The starting design was a 63-residue minibinder that lay with two strands and two helices against its target, an archaeal PepSY domain-containing protein.

Target sequence: MLDDLKEFLKEIGNVEGKYLVSCFYQDDNWKVDFFDSKEHKIYTYTKVEGKIVINKDDIFQKENKELEVLDIEKIKIGKLEALDKLSDPNGKMILILQVIDSKVVWNITIITPEFNILNTKINAENGEILNESKESIFSFKKSQ

Starting binder sequence: QPEERSIRFYYEGEAFQIELTRDPEDAEERIRALLDLLAARGAIDEDDVEELVEFLLRRFRRQ

Backbone model:
């Protein structure tokens, strides 16, 4: 599974003046984000019908803080192993590899048809579950 | 098109992805609900919610 991510990153190659900060996985497709600290912008690389497509976006920060580099070599827990740690993986899955508090993290979100949002954060180096949460959009409208 | 119904964004160094519909009115309601959930968890500052809503809506309308 991560072999496809690593192959994609190799195909992209070295991106001068930018560094990898996150990887998104959904619908059997990787999107990888490189941060340009001079422009303070994100460049997203994805593969569409065999071609690499690049999109540029702004970020929302109250200060011009640098994003932390995602060190791909720290990833020891693959996607399937991370998913196996979930108690109830039923729904639409969104997986993000990113740096949170200087740790490389699998940030996994599951959205159920009933709009329950399950979130699990897993240390990508050792497989430790860092955080779990469950929220219902309906609980904000009904509970009070 | 259909693949552009999700929005990925960065807030204070953390990456997020939210799923939206094609209906612009539904998109605002869903964005606000998701941001309110994130604020309730402490993932974003409650005081930033309105600016984030505008930020994400501008991005959604350009897709």
């Amino acid at each position: 599974m991560l072999d496809d991510l690593k192959e994609f990153l190799k195909e992209i190659g070295n991106v001068e003046g930018k560094y990898l900060v996150s990887c998104f996985y959904q619908d059997d497709n990787w999107k990888v984000d490189f941060f340009d600290s001079k422009e303070h912008k994100i460049y997203t690389y994805t593969k569409v019908e065999g071609k690499i497509v690049i999109n540029k976006d702004d970020i929302f920060q109250k200060e011009n803080k640098e994003l932390e580099v995602l060190d791909i070599e720290k990833i020891k827990i693959g996607k399937l192993e991370a998913l196996d740690k979930l108690s109830d993986p039923n729904g639409k899955m969104i997986l993000i590899l990113q740096v949170i508090d200087s740790k490389v993290v699998w940030n996994i979100t599951i959205i159920t048809p009933e709009f329950n949002i399950l979130n699990t954060k897993i240390n990508a180096e050792n497989g430790e579950i860092l955080n779990e949460s469950k929220e219902s959009i309906f609980s904000f409208k009904k509970s009070q | 098109q259909p693949e552009e119904r999700s929005i990925r964004f960065y807030y204070e160094g953390e990456a997020f992805q939210i799923e939206l519909t094609r209906d612009p009115e539904d998109a605002e309601e869903r964005i606000r609900a998701l941001l309110d959930l994130l604020a309730a968890r402490g993932a974003i500052d409650e005081d930033d919610v309105e600016e984030l809503v505008e930020f994400l809506l501008r991005r959604f309308r350009r897709q």

All structures and outcomes described here were computed, and none has been tested experimentally.

The binder's strands rested on the target's sheet, where binder Arg8, Ala15 and Gln17 gathered around target Phe24 and binder Tyr10 hydrogen-bonded to target Ser22 and Asp33. Target Phe60, on a loop, met binder Tyr11 and the second-helix residues Glu51, Leu52 and Phe55. From the binder's first helix, Leu37 reached target Ile137 and Phe140, while Arg41 lay against target Asn119 and Glu135. Every change below was made in the binder, and each variant was compared with the best design up to that point, the parent sequence.

The first variant carried Gly13Val and Glu14Gln; predicted target binding was greatly diminished. The Gly13 backbone had hydrogen-bonded to target Gln61, and Glu14 had rested against target Ile100. The variant could not be placed reliably on the target, so its contacts were unknown. The turn between the binder's strands may need a backbone shape that glycine adopts more easily than valine.

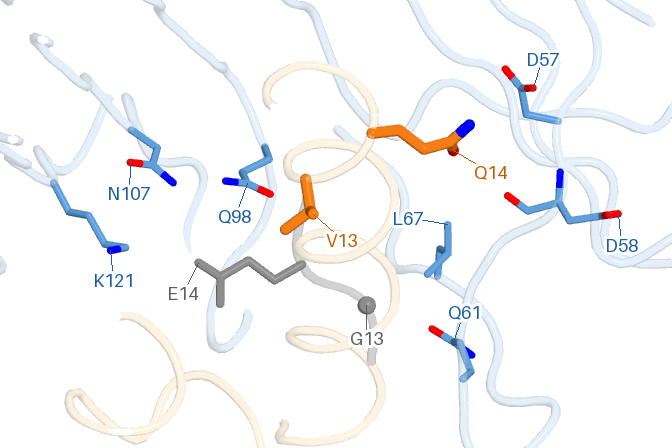
Gly13Val and Glu14Gln laid onto the parent's pose near target Gln61 and Gln98, with old side chains in gray, new ones in orange and target residues in blue. Here and below, any dashes link polar atoms that lie close in one sampled model; only those that persist from model to model count as bonds in the text.

Relative to the parent sequence, Gly13Tyr, Arg41Leu and Arg59Tyr made the modelled interaction much weaker. Tyr13 touched target Lys65 in place of the backbone bond to Gln61. Leu41 reached target Ile117 but lost the hydrogen bond to Ser133, and Tyr59 gave up the salt bridge to target Asp57. These polar losses, or the removal of the turn glycine, could have been responsible.

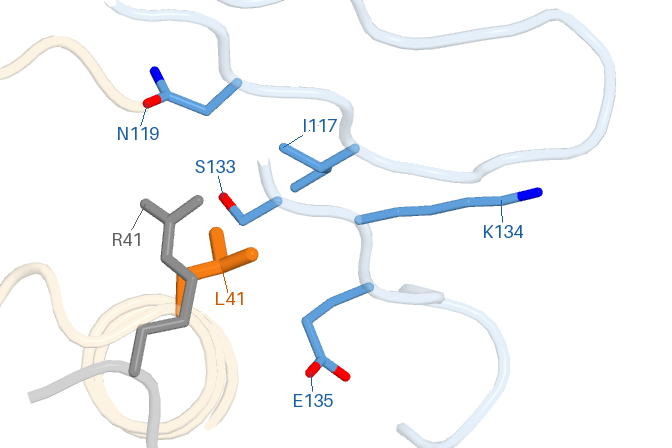
Arg41Leu with target Ile117, Asn119, Ser133, Lys134 and Glu135.

Versus the parent sequence, a variant with Glu12Lys, Leu34Trp and Arg41Met was predicted to bind better. Leu34 had only grazed target Ile117, whereas Trp34 lay against target Ile111, Ile117 and Phe140. Met41 kept contact with target Glu135 without the bond to Ser133, and Lys12 shifted from target residues 60–62 to Glu63. Covering a hydrophobic patch with the large indole ring plausibly outweighed the lost hydrogen bonds, although that change was not tested alone. All three changes were carried forward.

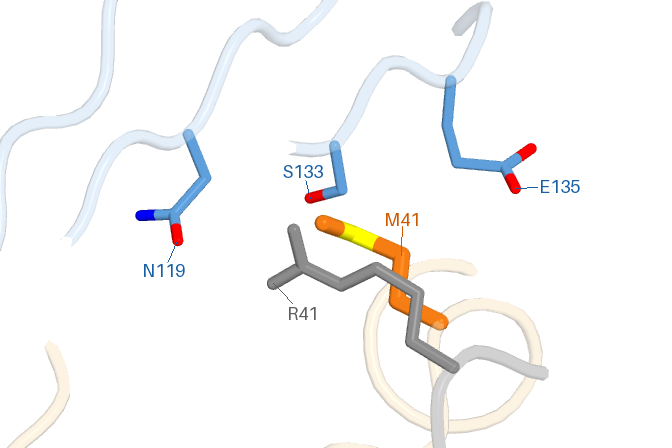
Arg41Met with target Asn119, Ser133 and Glu135.

The next variant combined Ala15Asn, Glu19Asp and Phe55Leu; computed target binding was sharply diminished. Phe55 had covered target Asp58, Ile59 and Phe60, but Leu55 scarcely reached Phe60. Asn15 left target Phe24 for Ser22 and Ile96, and binder Gln17 also lost Phe24. Asp19 retained the salt bridge to target Lys92. Poorer packing around the two target phenylalanines was a likely cause.

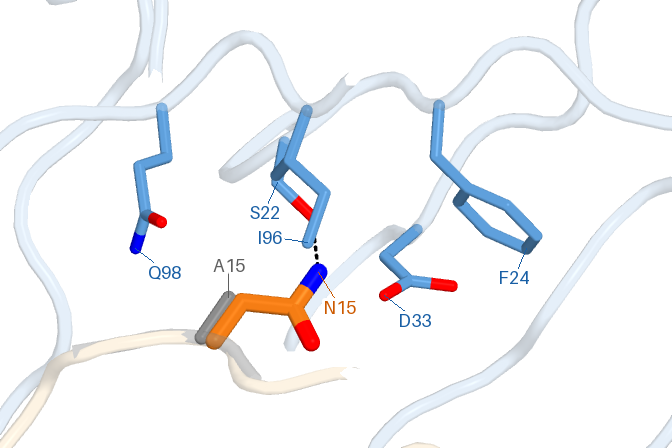
Ala15Asn with target Ser22, Phe24 and Ile96.

Relative to the parent sequence, Met41Val and Phe55Leu made the predicted interaction much weaker. Val41 still touched target Glu135, while Leu55 kept Phe60 but lost Asp58 and Ile59 of the target loop. Leucine may have been too small to replace the aromatic ring, and valine's low preference for helices could have added to the cost.

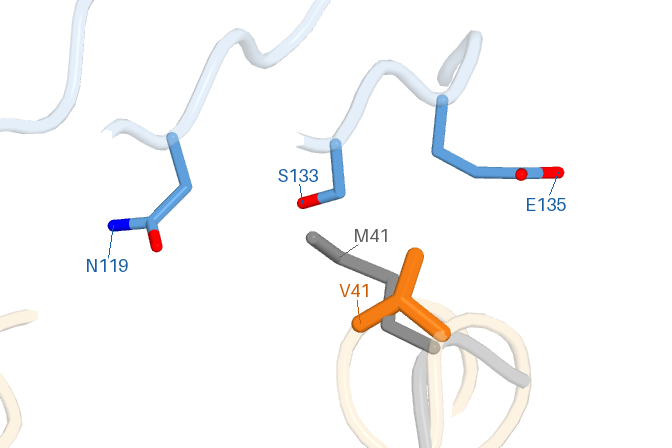
Met41Val with target Asn119, Ser133 and Glu135.

Versus the parent sequence, Glu19Asp with Leu37Val was expected to bind about equally well. Asp19 lost contact with target Ile94 but still paired with Lys92, and Val37 met target Ile117, Glu135 and Ile137 as leucine had. The shorter side chains apparently preserved the main interactions. Neither was adopted.

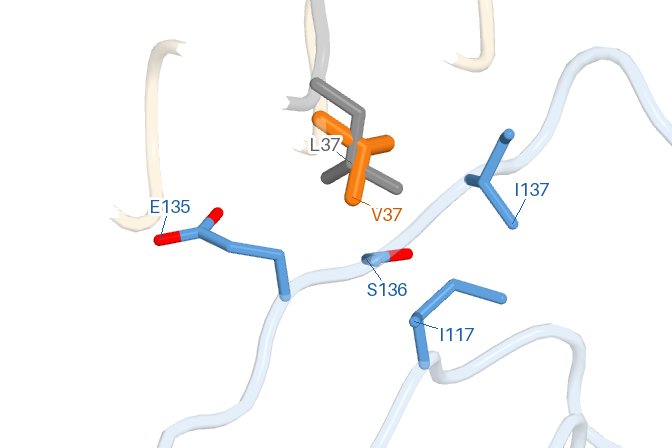
Leu37Val with target Ile117, Glu135 and Ile137.

Another variant carried Met41Leu and Leu52Glu; modelled target binding was greatly diminished. Leu41 remained on target Glu135 and Glu52 on target Phe60, so the contacts alone did not explain the drop. Placing a carboxylate against an aromatic ring, where it may be partly shielded from water, was one possible penalty. An effect of losing Met41 could not be excluded.

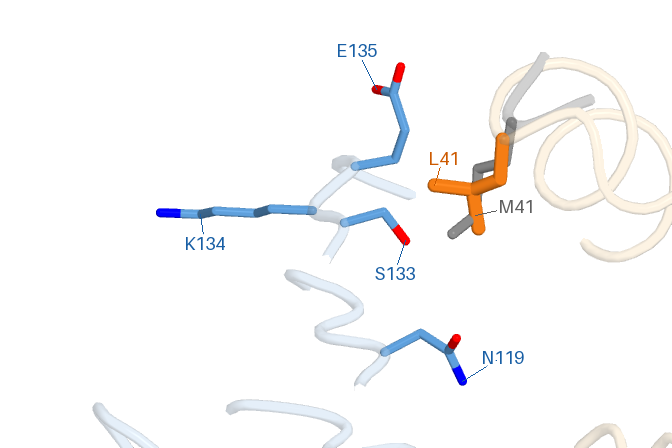
Met41Leu with target Asn119, Ser133, Lys134 and Glu135.

Relative to the parent sequence, Lys12Tyr and Glu29Ser left the predicted interaction about as strong. Tyr12 moved from target Glu63 to Phe60, Gln61 and Lys62, and backbone hydrogen bonds from binder positions 10 and 12 to target Phe60 returned. Position 29 had no stable partner before or after. The extra loop contacts brought no evident net benefit, and the parent was kept.

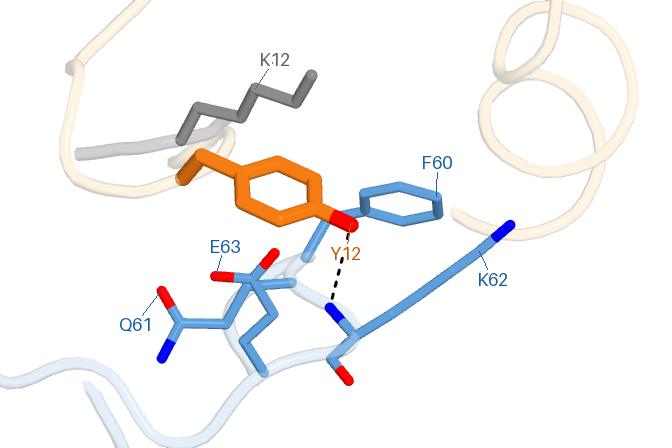
Lys12Tyr with target Phe60, Gln61, Lys62 and Glu63.

Versus the parent sequence, Tyr11Val with Glu51Ile was predicted to bind worse. Tyr11 had rested on target Phe60, which Val11 only brushed. Ile51 stayed against that ring but could not keep the salt bridge to target Lys62. The variant thus gave up both aromatic packing and a charge pair on the same loop, and either may have mattered.

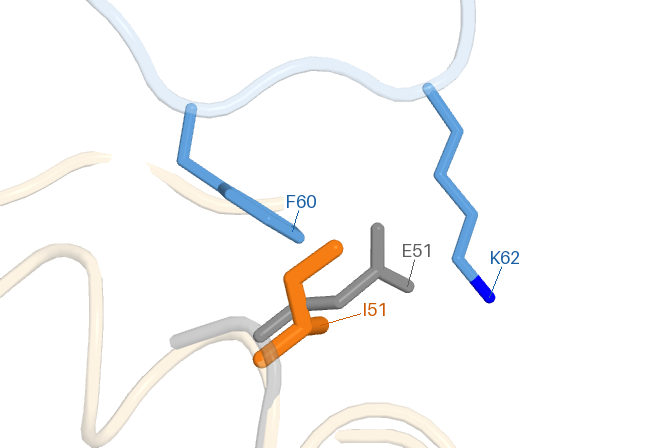
Glu51Ile with target Phe60 and Lys62.

Phe16Arg, Arg30Glu and Phe55Ala were introduced together; computed target binding was severely diminished. Ala55 no longer held target Asp58, Ile59 or Phe60, and Glu30 lost the contact that arginine had made with target Phe140. Position 16 remained marginal to the interface, although a charge there might have disturbed the binder's own fold. The result was again consistent with a need for Phe55.

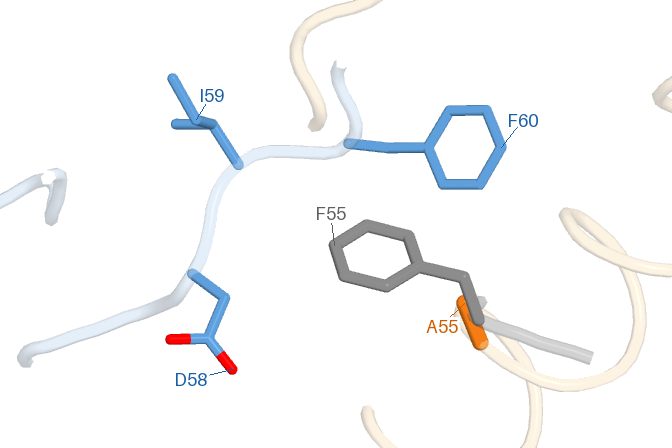
Phe55Ala with target Asp58, Ile59 and Phe60.

Relative to the parent sequence, Arg8His, Glu29Asp and Arg62Glu made the modelled interaction neither clearly stronger nor weaker. His8 stayed on target Phe24 and replaced the close approach of like charges at target Lys31 with hydrogen bonds to Lys31 and Asp33. Binder Asp29 and Glu62 had no lasting partners. Losses elsewhere, including the contact of binder Trp34 with target Phe140, may have offset any gain, and the changes were not kept.

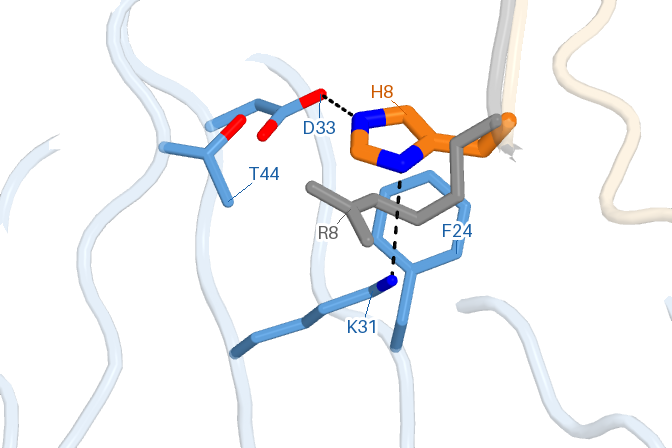
Arg8His with target Phe24, Lys31, Asp33 and Thr44.

Versus the parent sequence, Glu14Arg with Ala15Tyr was expected to bind far worse. Arg14 largely withdrew from target Ile100. Tyr15 touched target Phe24 and added Ile96, but binder Gln17 lost its contact with Phe24, and binder Tyr10 its packing against target Ser22. The bulky ring may have crowded its neighbours on the sheet.

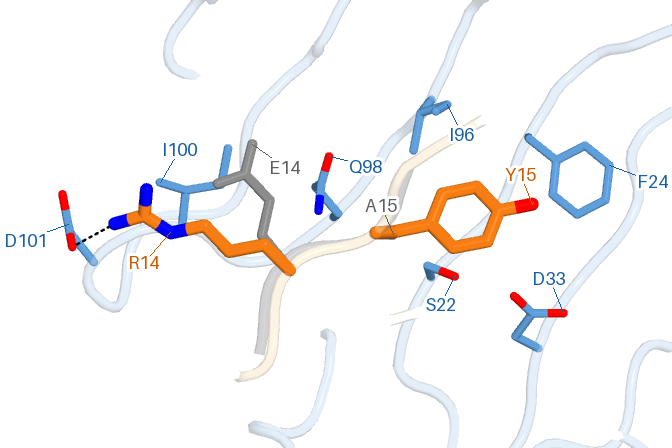
Glu14Arg and Ala15Tyr with target Phe24, Ile96, Gln98 and Ile100.

The following variant carried Leu37Ile and Ala43Glu; predicted target binding was enhanced. Ile37 retained target Ile117, Glu135 and Ile137 and added Phe140. Ala43 had made no persistent contact, whereas Glu43 formed a salt bridge with target Lys121. A closer hydrophobic fit, the new charge pair or both could have accounted for the gain. Both changes entered the parent sequence.

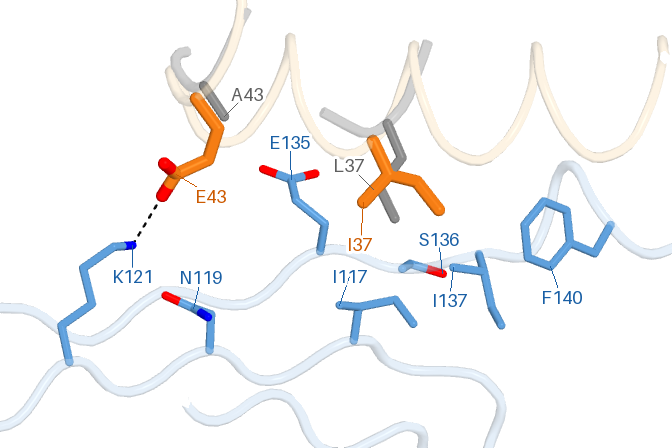
Leu37Ile and Ala43Glu with target Ile117, Lys121, Ile137 and Phe140.

Relative to this parent sequence, Gln1Asn and Asp36Arg left the computed interaction essentially unchanged. Neither position engaged the target consistently before or after, which probably explained why even a charge reversal was tolerated. The parent was retained.

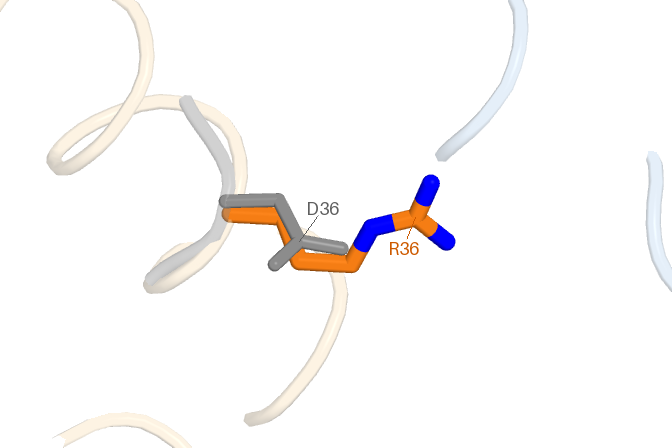
Asp36Arg, with no target residue near enough to be drawn.

Versus the parent sequence, Asp36Arg with Arg62Lys was predicted to bind about equally well. Here Arg36 reached target Phe140, which aspartate had not, while Lys62 lost a glancing contact with target Asp58. Both contacts appeared peripheral, and neither change was carried forward.

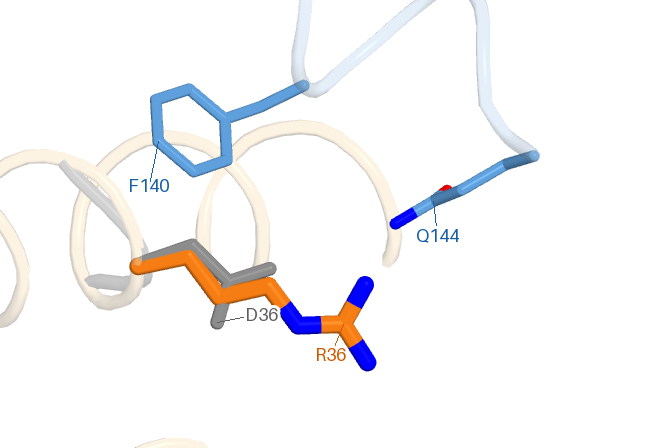
Asp36Arg with target Phe140 and Gln144.

A further variant combined Ala33Ile, Leu57Met and Arg58Lys; modelled target binding was roughly preserved. Ile33 settled against target Phe140, which alanine had hardly reached, and binder positions 57 and 58 still lacked stable contacts. Additional packing at target Phe140 seemed to offer little, and the parent stayed in place.

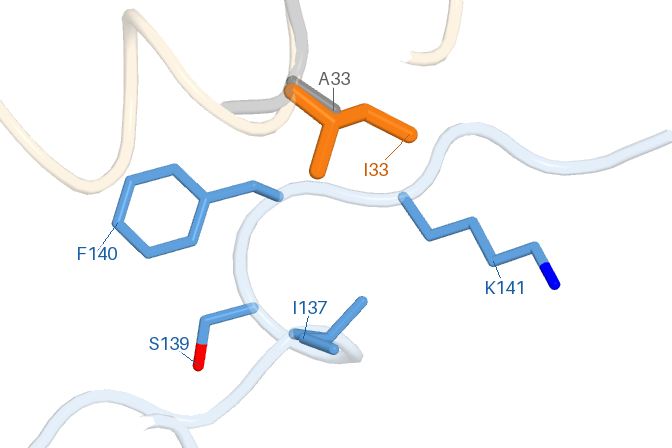
Ala33Ile with target Ile137, Ser139, Phe140 and Lys141.

Relative to the parent sequence, Ala15Leu and Leu52Phe made the predicted interaction weaker. Leu15 kept target Phe24 and gained Ile96 and a backbone hydrogen bond to Gln98, while Phe52 lay on target Phe60 as leucine had. However, binder Gln17 lost target Phe24, as it had with asparagine and tyrosine at position 15. This suggested crowding, although the larger residue at position 52 may also have fitted poorly.

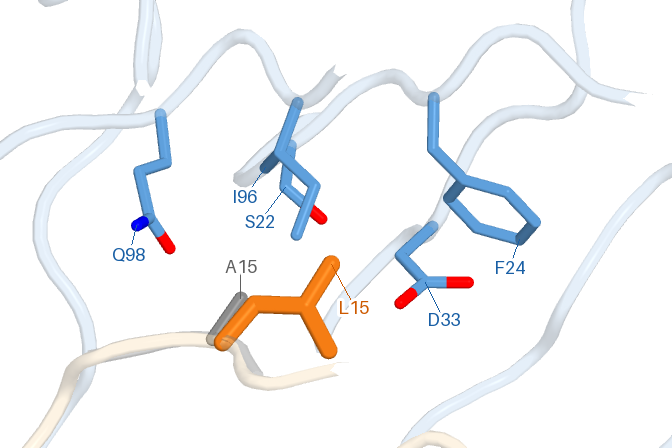
Ala15Leu with target Phe24, Ile96 and Gln98.

Versus the parent sequence, a variant with Asp36Arg, Ile44Val and Arg62Lys was expected to bind about as well. Arg36 again gained a contact with target Phe140, whereas Val44 and Lys62 had no regular target partner. The two conservative changes probably lay outside the main interface, and the variant was not adopted.

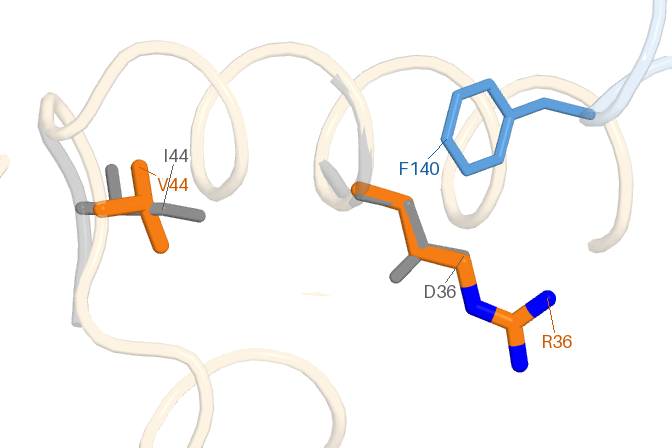
Asp36Arg and Ile44Val with target Phe140.

The best design overall therefore carried Glu12Lys, Leu34Trp, Leu37Ile, Arg41Met and Ala43Glu. It was predicted to bind far better than the starting design, and its interface was modelled with confidence.

Final binder sequence: QPEERSIRFYYKGEAFQIELTRDPEDAEERIRAWLDILAAMGEIDEDDVEELVEFLLRRFRRQ

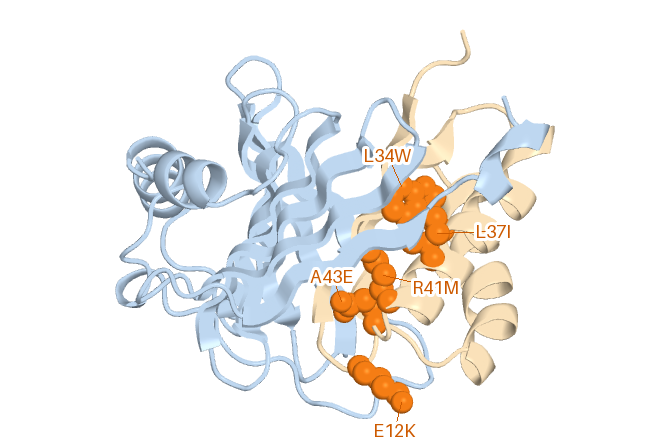
The final complex, with the target in pale blue, the binder in pale orange and side chains that differ from the start as orange spheres.

Taken together, the predictions favored a binder that covered three hydrophobic areas of the target. At target Phe60 they favored aromatic Tyr11 and Phe55 with aliphatic Leu52. At target Phe24 they favored a small Ala15 that left room for Gln17, with arginine or histidine at position 8 and Tyr10 hydrogen-bonding nearby. Over target Ile111, Ile117 and Ile137 they favored a large aromatic Trp34, a branched aliphatic residue at position 37 and flexible Met41. Complementary charges bordered these areas, pairing binder Glu19, Glu43, Glu51 and Arg59 with target Lys92, Lys121, Lys62 and Asp57, respectively.

The predictions disfavored variants that replaced binder Gly13 or Glu14, enlarged Ala15, shrank Tyr11 or Phe55, removed the charge of Glu51, put glutamate or phenylalanine at position 52, or put leucine or valine at position 41. Extra contacts with target Phe140 from binder positions 33 and 36 brought no clear advantage. Because every variant carried more than one change, these preferences at single positions remained inferences.